Our target is a DUF433 domain-containing protein from Rhodobacterales, or possibly one domain of it: MTATAHIDDLTVNEAAHLAGVSVRKVEKSCEEGIVHKKKYTGYLVKREVFHVPAETVVYTAALKNCANISPNKTFKKRLWRFLRTSRGLGGSFGVADLGEGLLLNLDAIAGTEWSHARSYLAAKNKYLTSDPEILGGEPIIKGTRITCRSVKGRVDAGDTLNDLVEDYDGEIPKEVFEVALTYANSHPVRGRPGAGKPWR

We start from this antibody Fv: VH: QVHLEESGGGLVKPGGSLRLSCVASGFTFSEYIMSWIRQAPGKGLEWLSYIQQLGNPISNADSMKGRFTISRDNARSSLYLQVHSLRVEDTAVYYCARLEFIEDTGSTVFDHWGQGTLVTVSS VL: QSALTQPPSASGTPGQRVTISCSGSSSNIGSYDVHWYQQLPGTAPKLLIYSDNKRPSGVPDRFSGSRSGTSASLAISGLRSEDEADYYCAAFDLVSWYRVFGTGTKVTVL

Backbone model:
Amino acid sequence: MTATAHIDDLTVNEAAHLAGVSVRKVEKSCEEGIVHKKKYTGYLVKREVFHVPAETVVYTAALKNCANISPNKTFKKRLWRFLRTSRGLGGSFGVADLGEGLLLNLDAIAGTEWSHARSYLAAKNKYLTSDPEILGGEPIIKGTRITCRSVKGRVDAGDTLNDLVEDYDGEIPKEVFEVALTYANSHPVRGRPGAGKPWR
Amino acid sequence: QVHLEESGGGLVKPGGSLRLSCVASGFTFSEYIMSWIRQAPGKGLEWLSYIQQLGNPISNADSMKGRFTISRDNARSSLYLQVHSLRVEDTAVYYCARLEFIEDTGSTVFDHWGQGTLVTVSS
Amino acid sequence: QSALTQPPSASGTPGQRVTISCSGSSSNIGSYDVHWYQQLPGTAPKLLIYSDNKRPSGVPDRFSGSRSGTSASLAISGLRSEDEADYYCAAFDLVSWYRVFGTGTKVTVL
């Protein structure tokens, strides 16, 4: 089954995780009509979920880090337009001219989050896949049967990523396990209904 | 009416330098990312560089780093490409282009191009 | 250096349909919209198709585009002598984080 894949797009959960904000913050940005979301089945997620552009990480992180400024909708739209037209060419966004003498240093307030988002998106594209013939379509490290879920399981149980590298005789680089872990942390399994919720 | 006019090309010997210019009119130049793209004779299009609205940051193709320098002067609505240490393989038509955001689809495209300026590097 | 591969040439007689493929990867065409540029002999490229299948004002409806998987296609129906040109696909690539052009296809009208 082929769904339209948007590899530069993140699930809402991924964007929130990378920006260090709640999922609600990302969803509110969409409800305001500024960040546009699409619902589709990606190449790793088995069901239709909402996706947002990668620049959403910078948008939501910047607004979080400027929380004492009460920006109006016009400011938010100018920021979003700048992010989308810039696309972080040259590895960064630099300084946004938001009009009326307002300059925003995006590298200072969200540069780390952007760097992580770009690295994650590229690594996800390069190293992760899903194949219906393999483990029911569970997201895996390409060329293996190692699921992202199992990498998270090992780390939750106390193993380090270096332990995983050693267990596979250095044949899988550490950064591959890092992206698998980030994916799994961004897409928690629903194997324990109501964990942290009333019963659930 | 959007217009882009390149100039500064010509015949130069290997090892030489040129400064290419592009003068823009018909739009607010400072609001747009600008780019240089070249095309060697009989070859395809090769992206060289982008420059952000305020002149930084810039982005260059890896193969061009160290020899090509993009800059802009928003007061004069002008884009520049300084090319150094020219080689025969740098012979090409050099185009400036405007990068536009298409709101209804979220796409970015090179929606307007200049006519190009020819640089010929010949021993 | 080009991440997008096109056939070097295509040909047809007037009135025929010609298609041009553009092959990429999951990091470009698989994730992002494809655009097409037409370059008539001796002229600068012009935007022909954007966002996979949309035409700018002034582009006739005999030009159409599509994208599926990691490939895109430009079709020219009702081929005319003025369609003799080079055609380039383009897309954003998330690995390099910039726009890439296809290798180009010369269309010849016989």
């Amino acid at each position: 089954m082929t769904a339209t894949a948007h590899i530069d797009d993140l699930t809402v959960n991924e964007a929130a995780h990378l920006a260090g904000v709640s999922v609600r913050k990302v969803e509110k940005s969409c409800e305001e009509g500024i960040v546009h979301k699409k619902k589709y089945t990606g190449y790793l997620v088995k069901r239709e979920v909402f996706h947002v552009p990668a620049e959403t990480v910078v948008y939501t992180a910047a607004l979080k880090n400027c929380a004492n400024i009460s920006p109006n909708k016009t400011f938010k739209k100018r920021l979003w337009r700048f992010l989308r037209t810039s696309r972080g060419l040259g590895g960064s966004f630099g300084v946004a001219d938001l009009g009326e003498g307002l300059l925003l240093n995006l590298d200072a307030i969200a540069g780390t989050e952007w760097s992580h988002a770009r690295s994650y998106l590229a690594a996800k594209n390069k190293y992760l896949t899903s194949d219906p013939e393999i483990l029911g379509g569970e997201p895996i490290i390409k060329g293996t049967r190692i699921t992202c879920r199992s990498v998270k399981g090992r780390v939750d149980a106390g193993d380090t990523l270096n332990d995983l590298v050693e267990d596979y005789d250095g044949e899988i680089p550490k950064e591959v396990f890092e992206v698998a872990l980030t994916y799994a942390n961004s897409h928690p399994v629903r194997g324990r209904p109501g964990a942290g919720k009333p019963w659930r | 009416q959007v217009h882009l006019e390149e100039s500064g090309g010509g015949l130069v010997k290997p090892g030489g330098s040129l400064r290419l210019s592009c003068v823009a009119s018909g739009f607010t130049f400072s609001e747009y990312i600008m780019s240089w793209i070249r095309q060697a004779p009989g070859k395809g299009l090769e992206w060289l560089s982008y420059i952000q609205q305020l002149g930084n940051p810039i982005s260059n193709a890896d193969s061009m780093k160290g020899r090509f320098t993009i800059s802009r002067d928003n007061a004069r609505s002008s884009l520049y490409l300084q090319v150094h240490s020219l080689r025969v393989e740098d012979t090409a038509v050099y185009y400036c282009a405007r990068l536009e955001f298409i709101e209804d689809t979220g796409s970015t495209v090179f929606d307007h191009w200049g006519q190009g300026t020819l640089v010929t590097v010949s021993s | 250096q080009s991440a997008l591969t096109q056939p070097p040439s295509a040909s047809g007689t007037p009135g025929q349909r010609v298609t041009i493929s553009c092959s990429g990867s999951s990091s470009n065409i698989g994730s992002y919209d494809v655009h097409w540029y037409q370059q008539l002999p001796g002229t600068a490229p012009k935007l022909l198709i954007y966002s996979d299948n949309k035409r700018p004002s002034g582009v006739p409806d005999r030009f159409s585009g599509s994208r599926s998987g990691t490939s895109a296609s430009l079709a020219i129906s009702g081929l005319r002598s003025e369609d003799e040109a080079d055609y380039y696909c383009a897309a954003f690539d998330l690995v390099s984080w910039y726009r890439v052009f296809g290798t180009g296809t010369k269309v010849t009208v016989l």

All the structures are computed, and we judge each sequence change by how a prediction rates the interface, with nothing measured. Binder residues carry H: or L: for heavy or light chain, numbered sequentially along each, and target residues have no prefix.

The heavy chain lies across helical Phe82, Arg84 and Thr85, the following loop with Leu89 and Phe93, and a strand bearing Val95. The light chain reaches His6, Arg87 and the helical stretch from Trp114 to Asn125. Each mutant is built on, and compared with, the best design so far, which we call the template.

## Mutant 1

We begin with H:Gln52Leu/H:Glu100Gln/L:Leu94Met/L:Trp97Asn. H:Gln52 grazes Phe82 and Leu89, and H:Glu100 grazes Arg81. In CDR-L3, L:Leu94 rests on Ala122 and Asn125, while L:Trp97 lies against Trp114, Arg118 and Leu121 and hydrogen-bonds to the Arg87 backbone.

The modelled interaction gets far weaker, and no reliable pose emerges. Losing the large indole is a plausible cause, though we cannot separate the four substitutions.

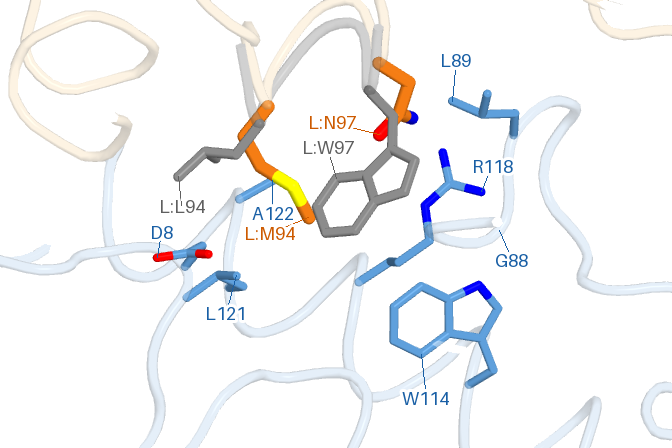
L:Trp97Asn and L:Leu94Met, laid onto the earlier pose near Trp114, Arg118 and Leu121, with old side chains gray, new ones orange and target residues blue. These views use one predicted model apiece and draw its polar contacts as dashes; the discussion ignores those that don't recur across predictions.

## Mutant 2

Next comes H:Glu100His/L:Phe92Tyr. The glutamate only skims Arg81, and the phenylalanine presses against Arg87.

The result is a much weaker modelled interaction. H:His100 finds no lasting partner, L:Tyr92 just brushes Gly88, and H:Gly106 gains a hydrogen bond to Arg87 as L:Trp97 loses its own. The added hydroxyl may disturb this loop, but the histidine could also be responsible.

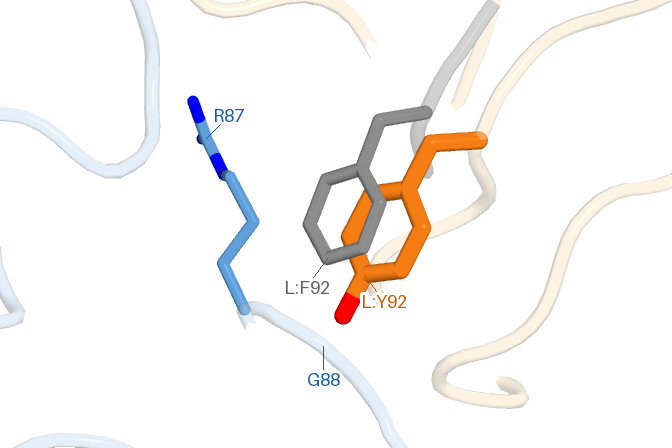
L:Phe92Tyr beside Arg87 and Gly88.

## Mutant 3

H:Ile33Ser/L:Trp97Val shrinks the CDR-H1 isoleucine covering Thr85, Ser86 and Leu89, along with the tryptophan that spans Arg87 and the Trp114 helix.

Again the modelled interaction weakens sharply, leaving no trustworthy pose. Both substitutions remove nonpolar surface, and either could matter.

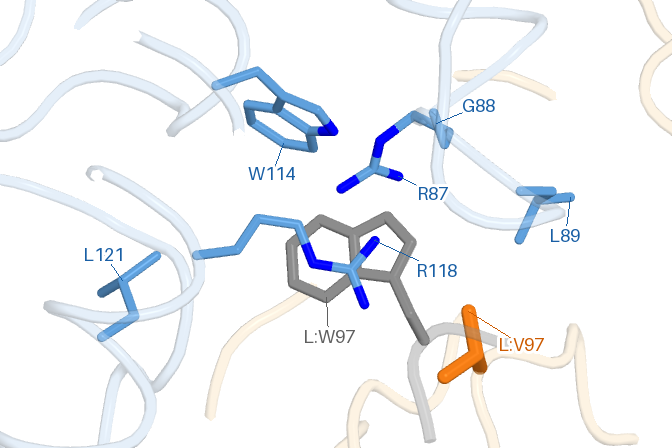
L:Trp97Val near Arg87, Trp114, Arg118 and Leu121.

## Mutant 4

L:Phe92Leu, on its own, exchanges the ring lying against Arg87 for a branched aliphatic group.

This makes the modelled interaction far weaker. Yet leucine still meets Arg87, and L:Trp97 adds contact with Asp8, so the contacts don't explain the drop. Perhaps a flat, unsubstituted ring best fits the arginine or supports CDR-L3.

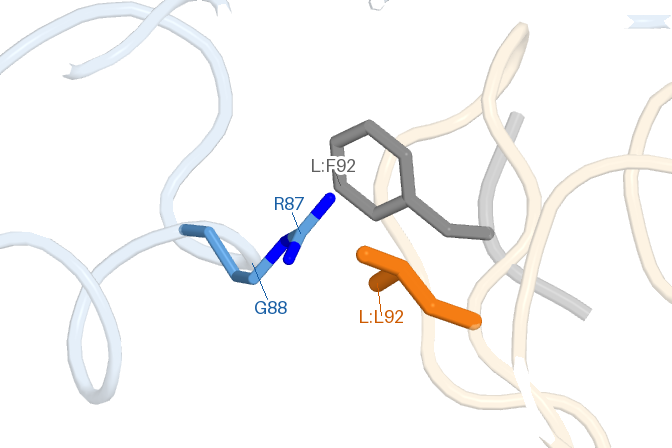
L:Phe92Leu next to Arg87 and Gly88.

## Mutant 5

L:Trp97Phe offers a smaller aromatic ring where the indole touches Trp114, Arg118 and Leu121 and bonds to the Arg87 backbone.

The modelled interaction gets much weaker, with no dependable pose. Here the tryptophan's contribution is isolated. Phenylalanine, like valine and asparagine, probably cannot supply its combination of broad surface and hydrogen-bond donor.

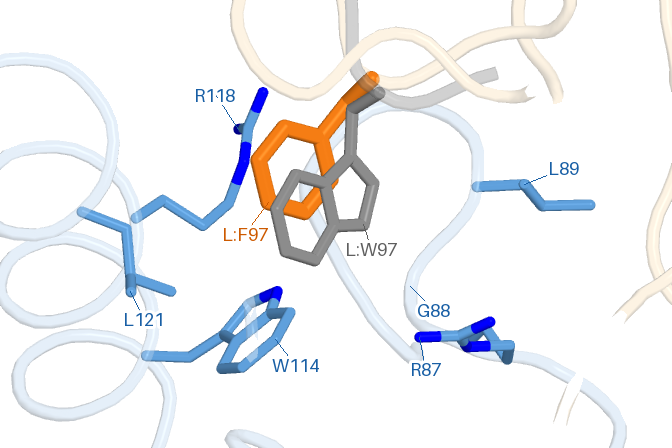
L:Trp97Phe among Arg87, Trp114, Arg118 and Leu121.

## Mutant 6

Now take L:Leu94Met alone, at the leucine resting on Ala122 and Asn125.

We get a weaker modelled interaction. Methionine reaches Ile7, Leu121 and Asn125, but H:Ser59 leaves Leu89 and L:Phe92 leaves Arg87. The longer chain may shift how the antibody sits.

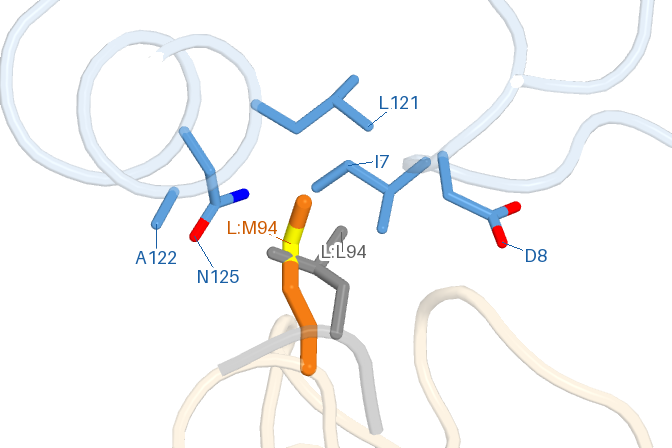
L:Leu94Met between Ile7, Leu121, Ala122 and Asn125.

## Mutant 7

H:Pro57Ala/L:Asp33Pro removes a CDR-H2 proline that touches Phe93, and puts proline in CDR-L1 where aspartate has no steady partner.

The modelled interaction gets stronger, and this becomes the template. H:Ala57 meets Ser92, L:Pro33 meets His6, and H:Asn56 now lies against Val95 and hydrogen-bonds to its backbone, although H:Gly106 loses its bond to Arg84. Alanine may let CDR-H2 settle against the strand, but the credit belongs to the pair.

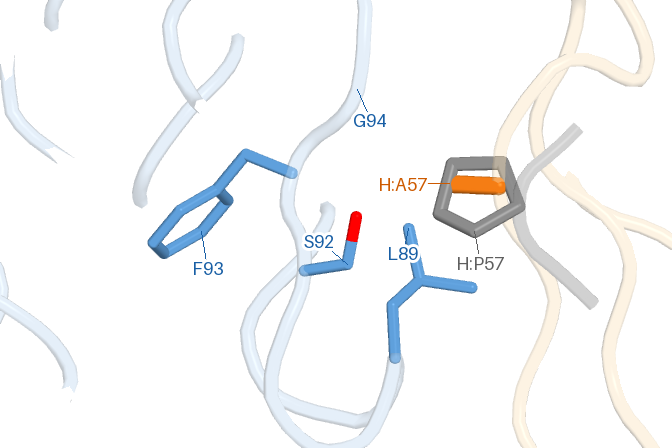
H:Pro57Ala alongside Ser92, Phe93 and Gly94.

## Mutant 8

H:Asn56Tyr replaces that asparagine, with its packing and backbone bond at Val95.

The modelled interaction weakens. Tyrosine keeps the packing but not the bond, and H:Gln52 loses contact with Leu89. This exposed stretch of backbone seems to prefer a short polar partner.

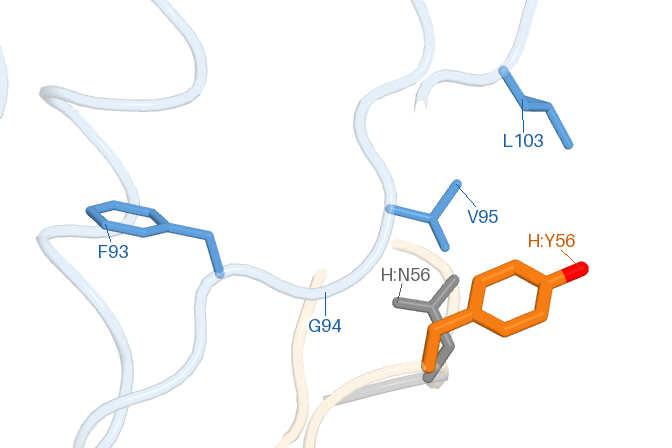
H:Asn56Tyr near Phe93, Gly94 and Val95.

## Mutant 9

L:Ser31Gly strips the side chain from a CDR-L1 serine that, in this template, leans on Ile7.

Out comes a stronger modelled interaction, and we keep the glycine. It hydrogen-bonds to Ile7, backbone to backbone. L:Leu94 gains Leu121, L:Trp97 gains Asp8, and H:Ser59 bonds to the Leu89 backbone, while L:Ser26 releases Asn125. Glycine probably lets the main chains approach more closely.

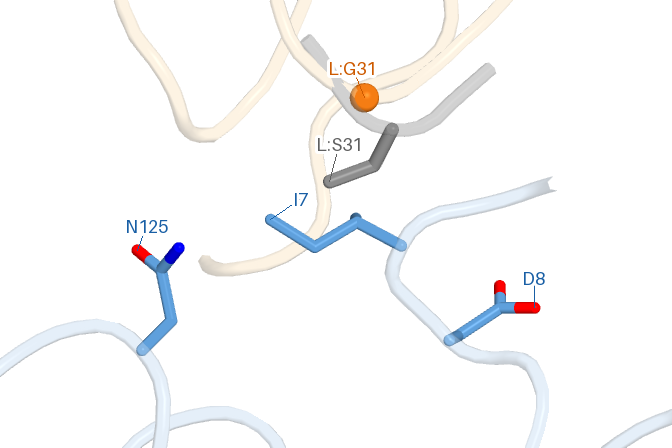
L:Ser31Gly with Ile7, Asp8 and Asn125.

## Mutant 10

In H:Ser59Lys/L:Phe92Thr, the outgoing serine touches Leu89 and bonds to its backbone, and the phenylalanine now only brushes Asp8 and Arg87.

The modelled interaction becomes far weaker. Lysine scarcely reaches Leu89, threonine has no stable contact, and H:Thr105 and L:Tyr32 lose their hold on His6. This fits a supporting role for L:Phe92, though lysine may share the blame.

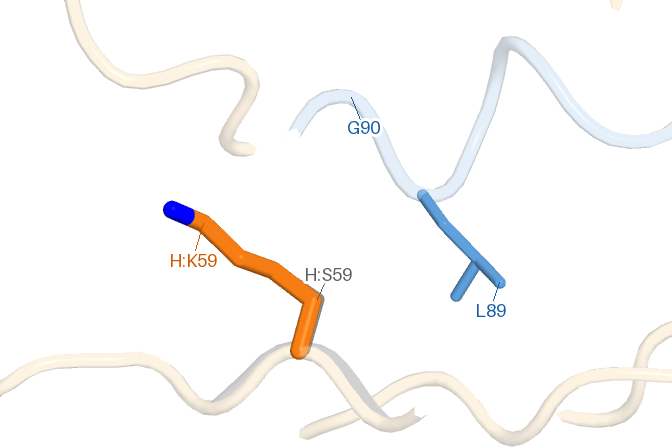
H:Ser59Lys beside Leu89 and Gly90.

## Mutant 11

Consider H:Gln52Asn/L:Gly31Ser/L:Pro33Asp/L:Arg99Asn. The glutamine now contacts Phe82 and Leu89 and bonds to the backbones of Phe93 and Val95. The glycine bonds to Ile7, the proline touches Thr4, and the arginine skims Arg87 and Gly88.

The modelled interaction stays about the same, so the template stands. H:Asn52 retains only the Phe93 bond, and the new light-chain residues touch little or nothing. L:Ser26 regains Asn125 and H:Thr108 meets Arg87, perhaps compensating. So L:Gly31 and L:Pro33 appear dispensable in this combination.

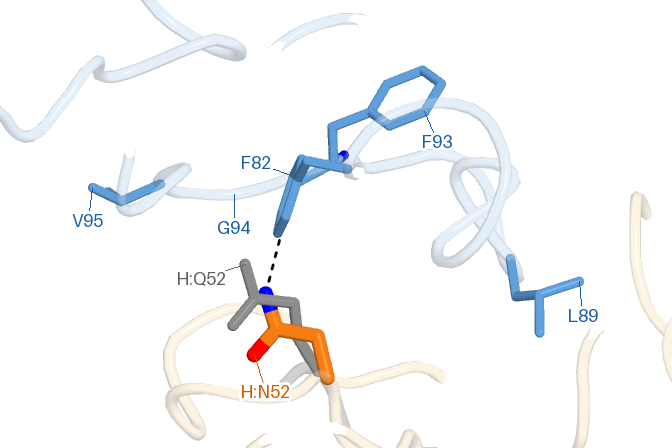
H:Gln52Asn near Phe82, Leu89, Phe93 and Val95.

## Mutant 12

H:Gln52Val/H:Asn56Phe puts nonpolar groups in place of the amides that bond to the target backbone, glutamine at Phe93 and Val95, asparagine at Val95.

A weaker modelled interaction follows. Valine hardly touches Leu89, and phenylalanine rests on Val95. Neither side chain can hydrogen-bond, which likely leaves that backbone short of partners.

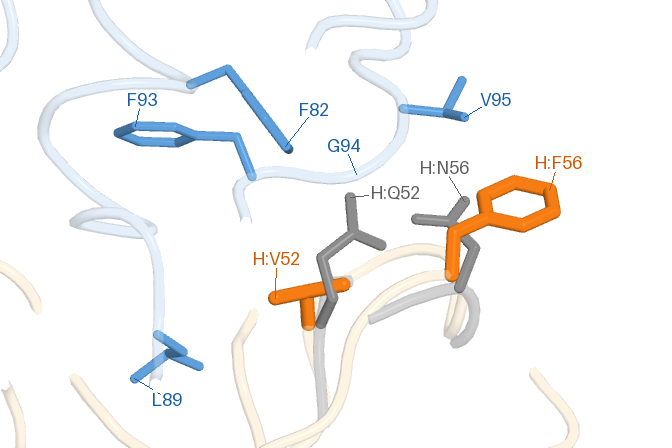
H:Gln52Val and H:Asn56Phe facing Phe82, Leu89, Phe93 and Val95.

## Mutant 13

Here is H:Leu54Asn/H:Ile58Thr/L:Tyr32Phe/L:Leu94Phe. H:Leu54 touches Asp97 and H:Ile58 grazes Leu89. L:Tyr32 covers His6, Ile7 and Asp8, hydrogen-bonding to the last, and L:Leu94 sits among Ile7, Asp8, Leu121 and Asn125.

Together they weaken the modelled interaction. H:Asn54 takes up a Val95 backbone bond, but H:Gln52 and H:Asn56 lose theirs. H:Thr58 still grazes Leu89. Both new rings pack against the target, though L:Phe32 cannot bond to Asp8. The lost hydrogen bonds may outweigh the gain.

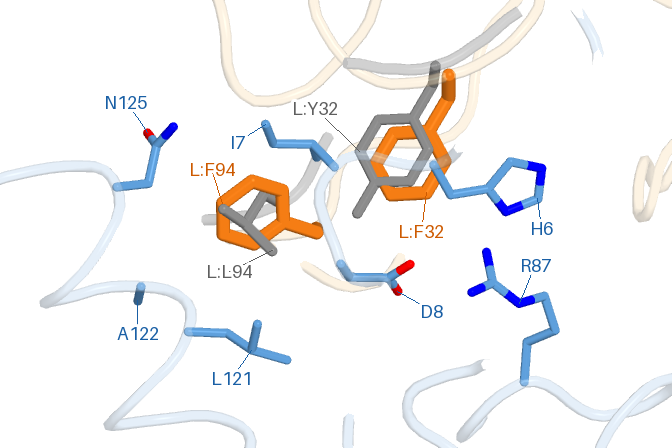
L:Leu94Phe and L:Tyr32Phe around His6, Ile7, Asp8, Leu121 and Asn125.

## Mutant 14

We turn to H:Asn56Thr/H:Thr108Asn/L:Ile29Val/L:Arg99Asn. H:Asn56 holds Val95, L:Arg99 skims Arg87 and Gly88, and the other two have no consistent contact.

The modelled interaction strengthens, and all four enter the template. H:Thr56 preserves both packing and bond at Val95, H:Asn108 brushes Arg84, Thr85 and Arg87, and L:Val29 and L:Asn99 make no lasting contact. L:Phe92 and L:Trp97 now reach Leu89, and the tryptophan's backbone bonds to that of Gly90, while H:Ser59 loses its Leu89 bond. Removing a positive charge near Arg87 may help, but no substitution is isolated.

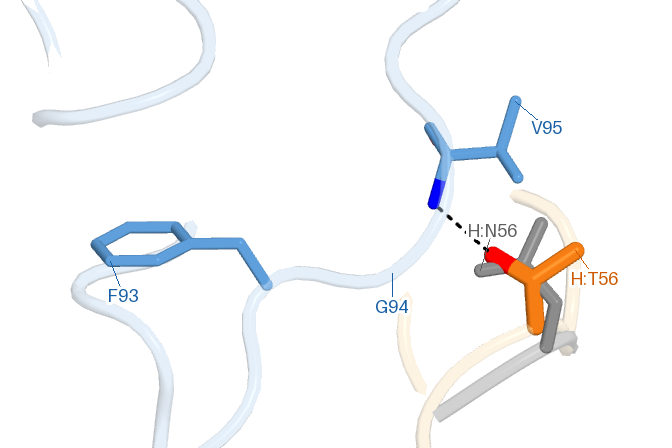
H:Asn56Thr against Phe93, Gly94 and Val95.

## Mutant 15

H:Gly106His/L:Tyr32Thr enlarges a CDR-H3 glycine that skims His6, Arg84 and Arg87, and trims the tyrosine that covers His6 through Asp8 and bonds to Asp8.

There is no appreciable change in the modelled interaction, and we retain the template. Histidine contacts Pro53, Arg84 and Arg87 and hydrogen-bonds to Glu55 and Arg87, whereas threonine keeps only Ile7. Gain and loss may cancel.

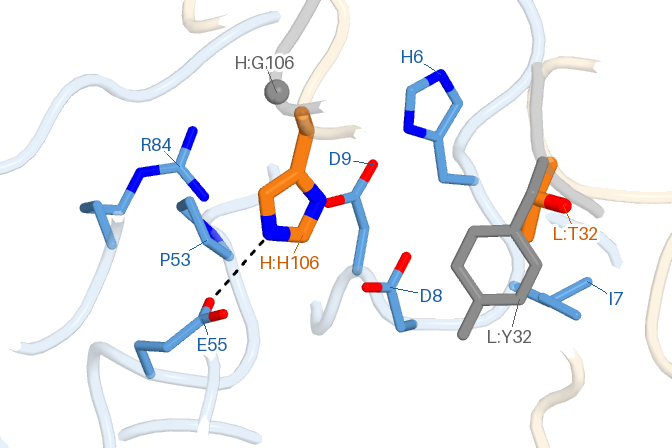
H:Gly106His and L:Tyr32Thr near His6, Ile7, Asp8, Pro53, Glu55 and Arg84.

## Mutant 16

H:Thr56Asn/H:Ala57Pro/H:Asn108Gln/L:Gly31Ser alters the threonine bonded to Val95, the alanine on Ser92, the asparagine brushing Arg84, Thr85 and Arg87, and the glycine bonded to Ile7.

The modelled interaction comes out weaker, so the template stays. H:Gln108 bonds to the Thr85 backbone and contacts Arg87 and Leu89, but L:Ser31 merely leans on Ile7, H:Pro57 has no steady contact, and both H:Asn56 and H:Gln52 lack Val95 bonds. Proline may hold CDR-H2 off the strand, although the other substitutions cloud that reading.

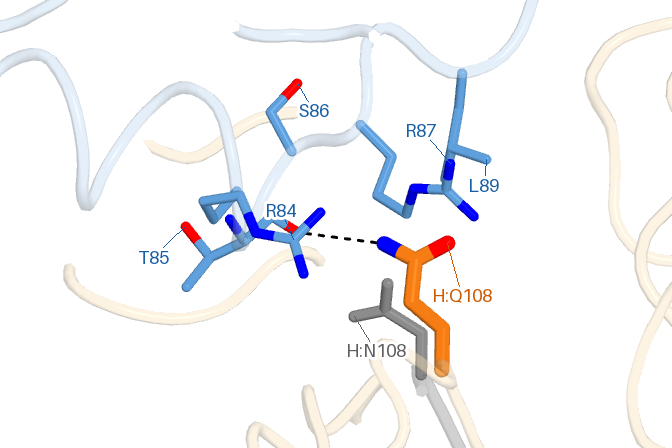
H:Asn108Gln beside Arg84, Thr85, Arg87 and Leu89.

## What this target wants

The best design overall is mutant 14: VH: QVHLEESGGGLVKPGGSLRLSCVASGFTFSEYIMSWIRQAPGKGLEWLSYIQQLGTAISNADSMKGRFTISRDNARSSLYLQVHSLRVEDTAVYYCARLEFIEDTGSNVFDHWGQGTLVTVSS VL: QSALTQPPSASGTPGQRVTISCSGSSSNVGGYPVHWYQQLPGTAPKLLIYSDNKRPSGVPDRFSGSRSGTSASLAISGLRSEDEADYYCAAFDLVSWYNVFGTGTKVTVL

It carries H:Asn56Thr/H:Pro57Ala/H:Thr108Asn/L:Ile29Val/L:Ser31Gly/L:Asp33Pro/L:Arg99Asn. Its interface is confidently predicted, and its modelled interaction is far stronger than at the start.

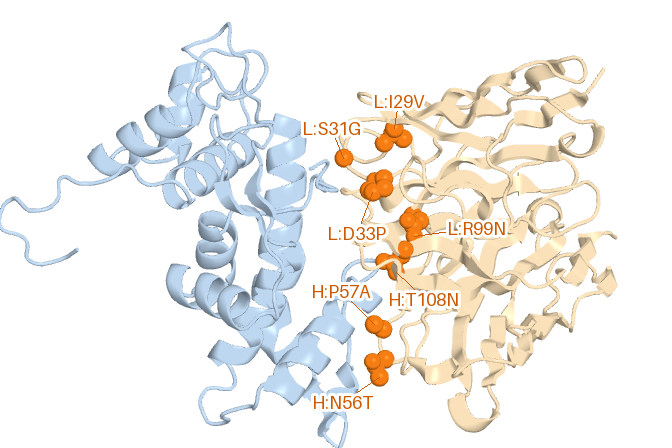
The whole final complex, with the target pale blue, the binder pale orange and side chains that differ from the start as orange spheres.

The predictions most clearly favor keeping L:Trp97, between the Arg87 loop and the Trp114 helix, and L:Phe92, against Arg87 and Leu89. They also prefer compact L:Leu94 near Ile7, Leu121 and Asn125.

Along the Phe93 and Val95 backbone, they favor polar partners, H:Gln52 and a short H:Thr56, with alanine at H:57. Near His6 through Asp8, L:Gly31 allows backbone pairing and L:Tyr32 supplies a ring and hydroxyl, though other combinations fare about as well. H:Ile33 on Leu89, H:Phe101 on Arg84 and Thr85, and a salt bridge from H:Glu103 to Arg81 round out the interface, none tested alone.

The predictions argue against replacing either CDR-L3 aromatic at L:92 or L:97, even conservatively, against enlarging L:Leu94, and against trading CDR-H2's backbone hydrogen bonds for nonpolar bulk.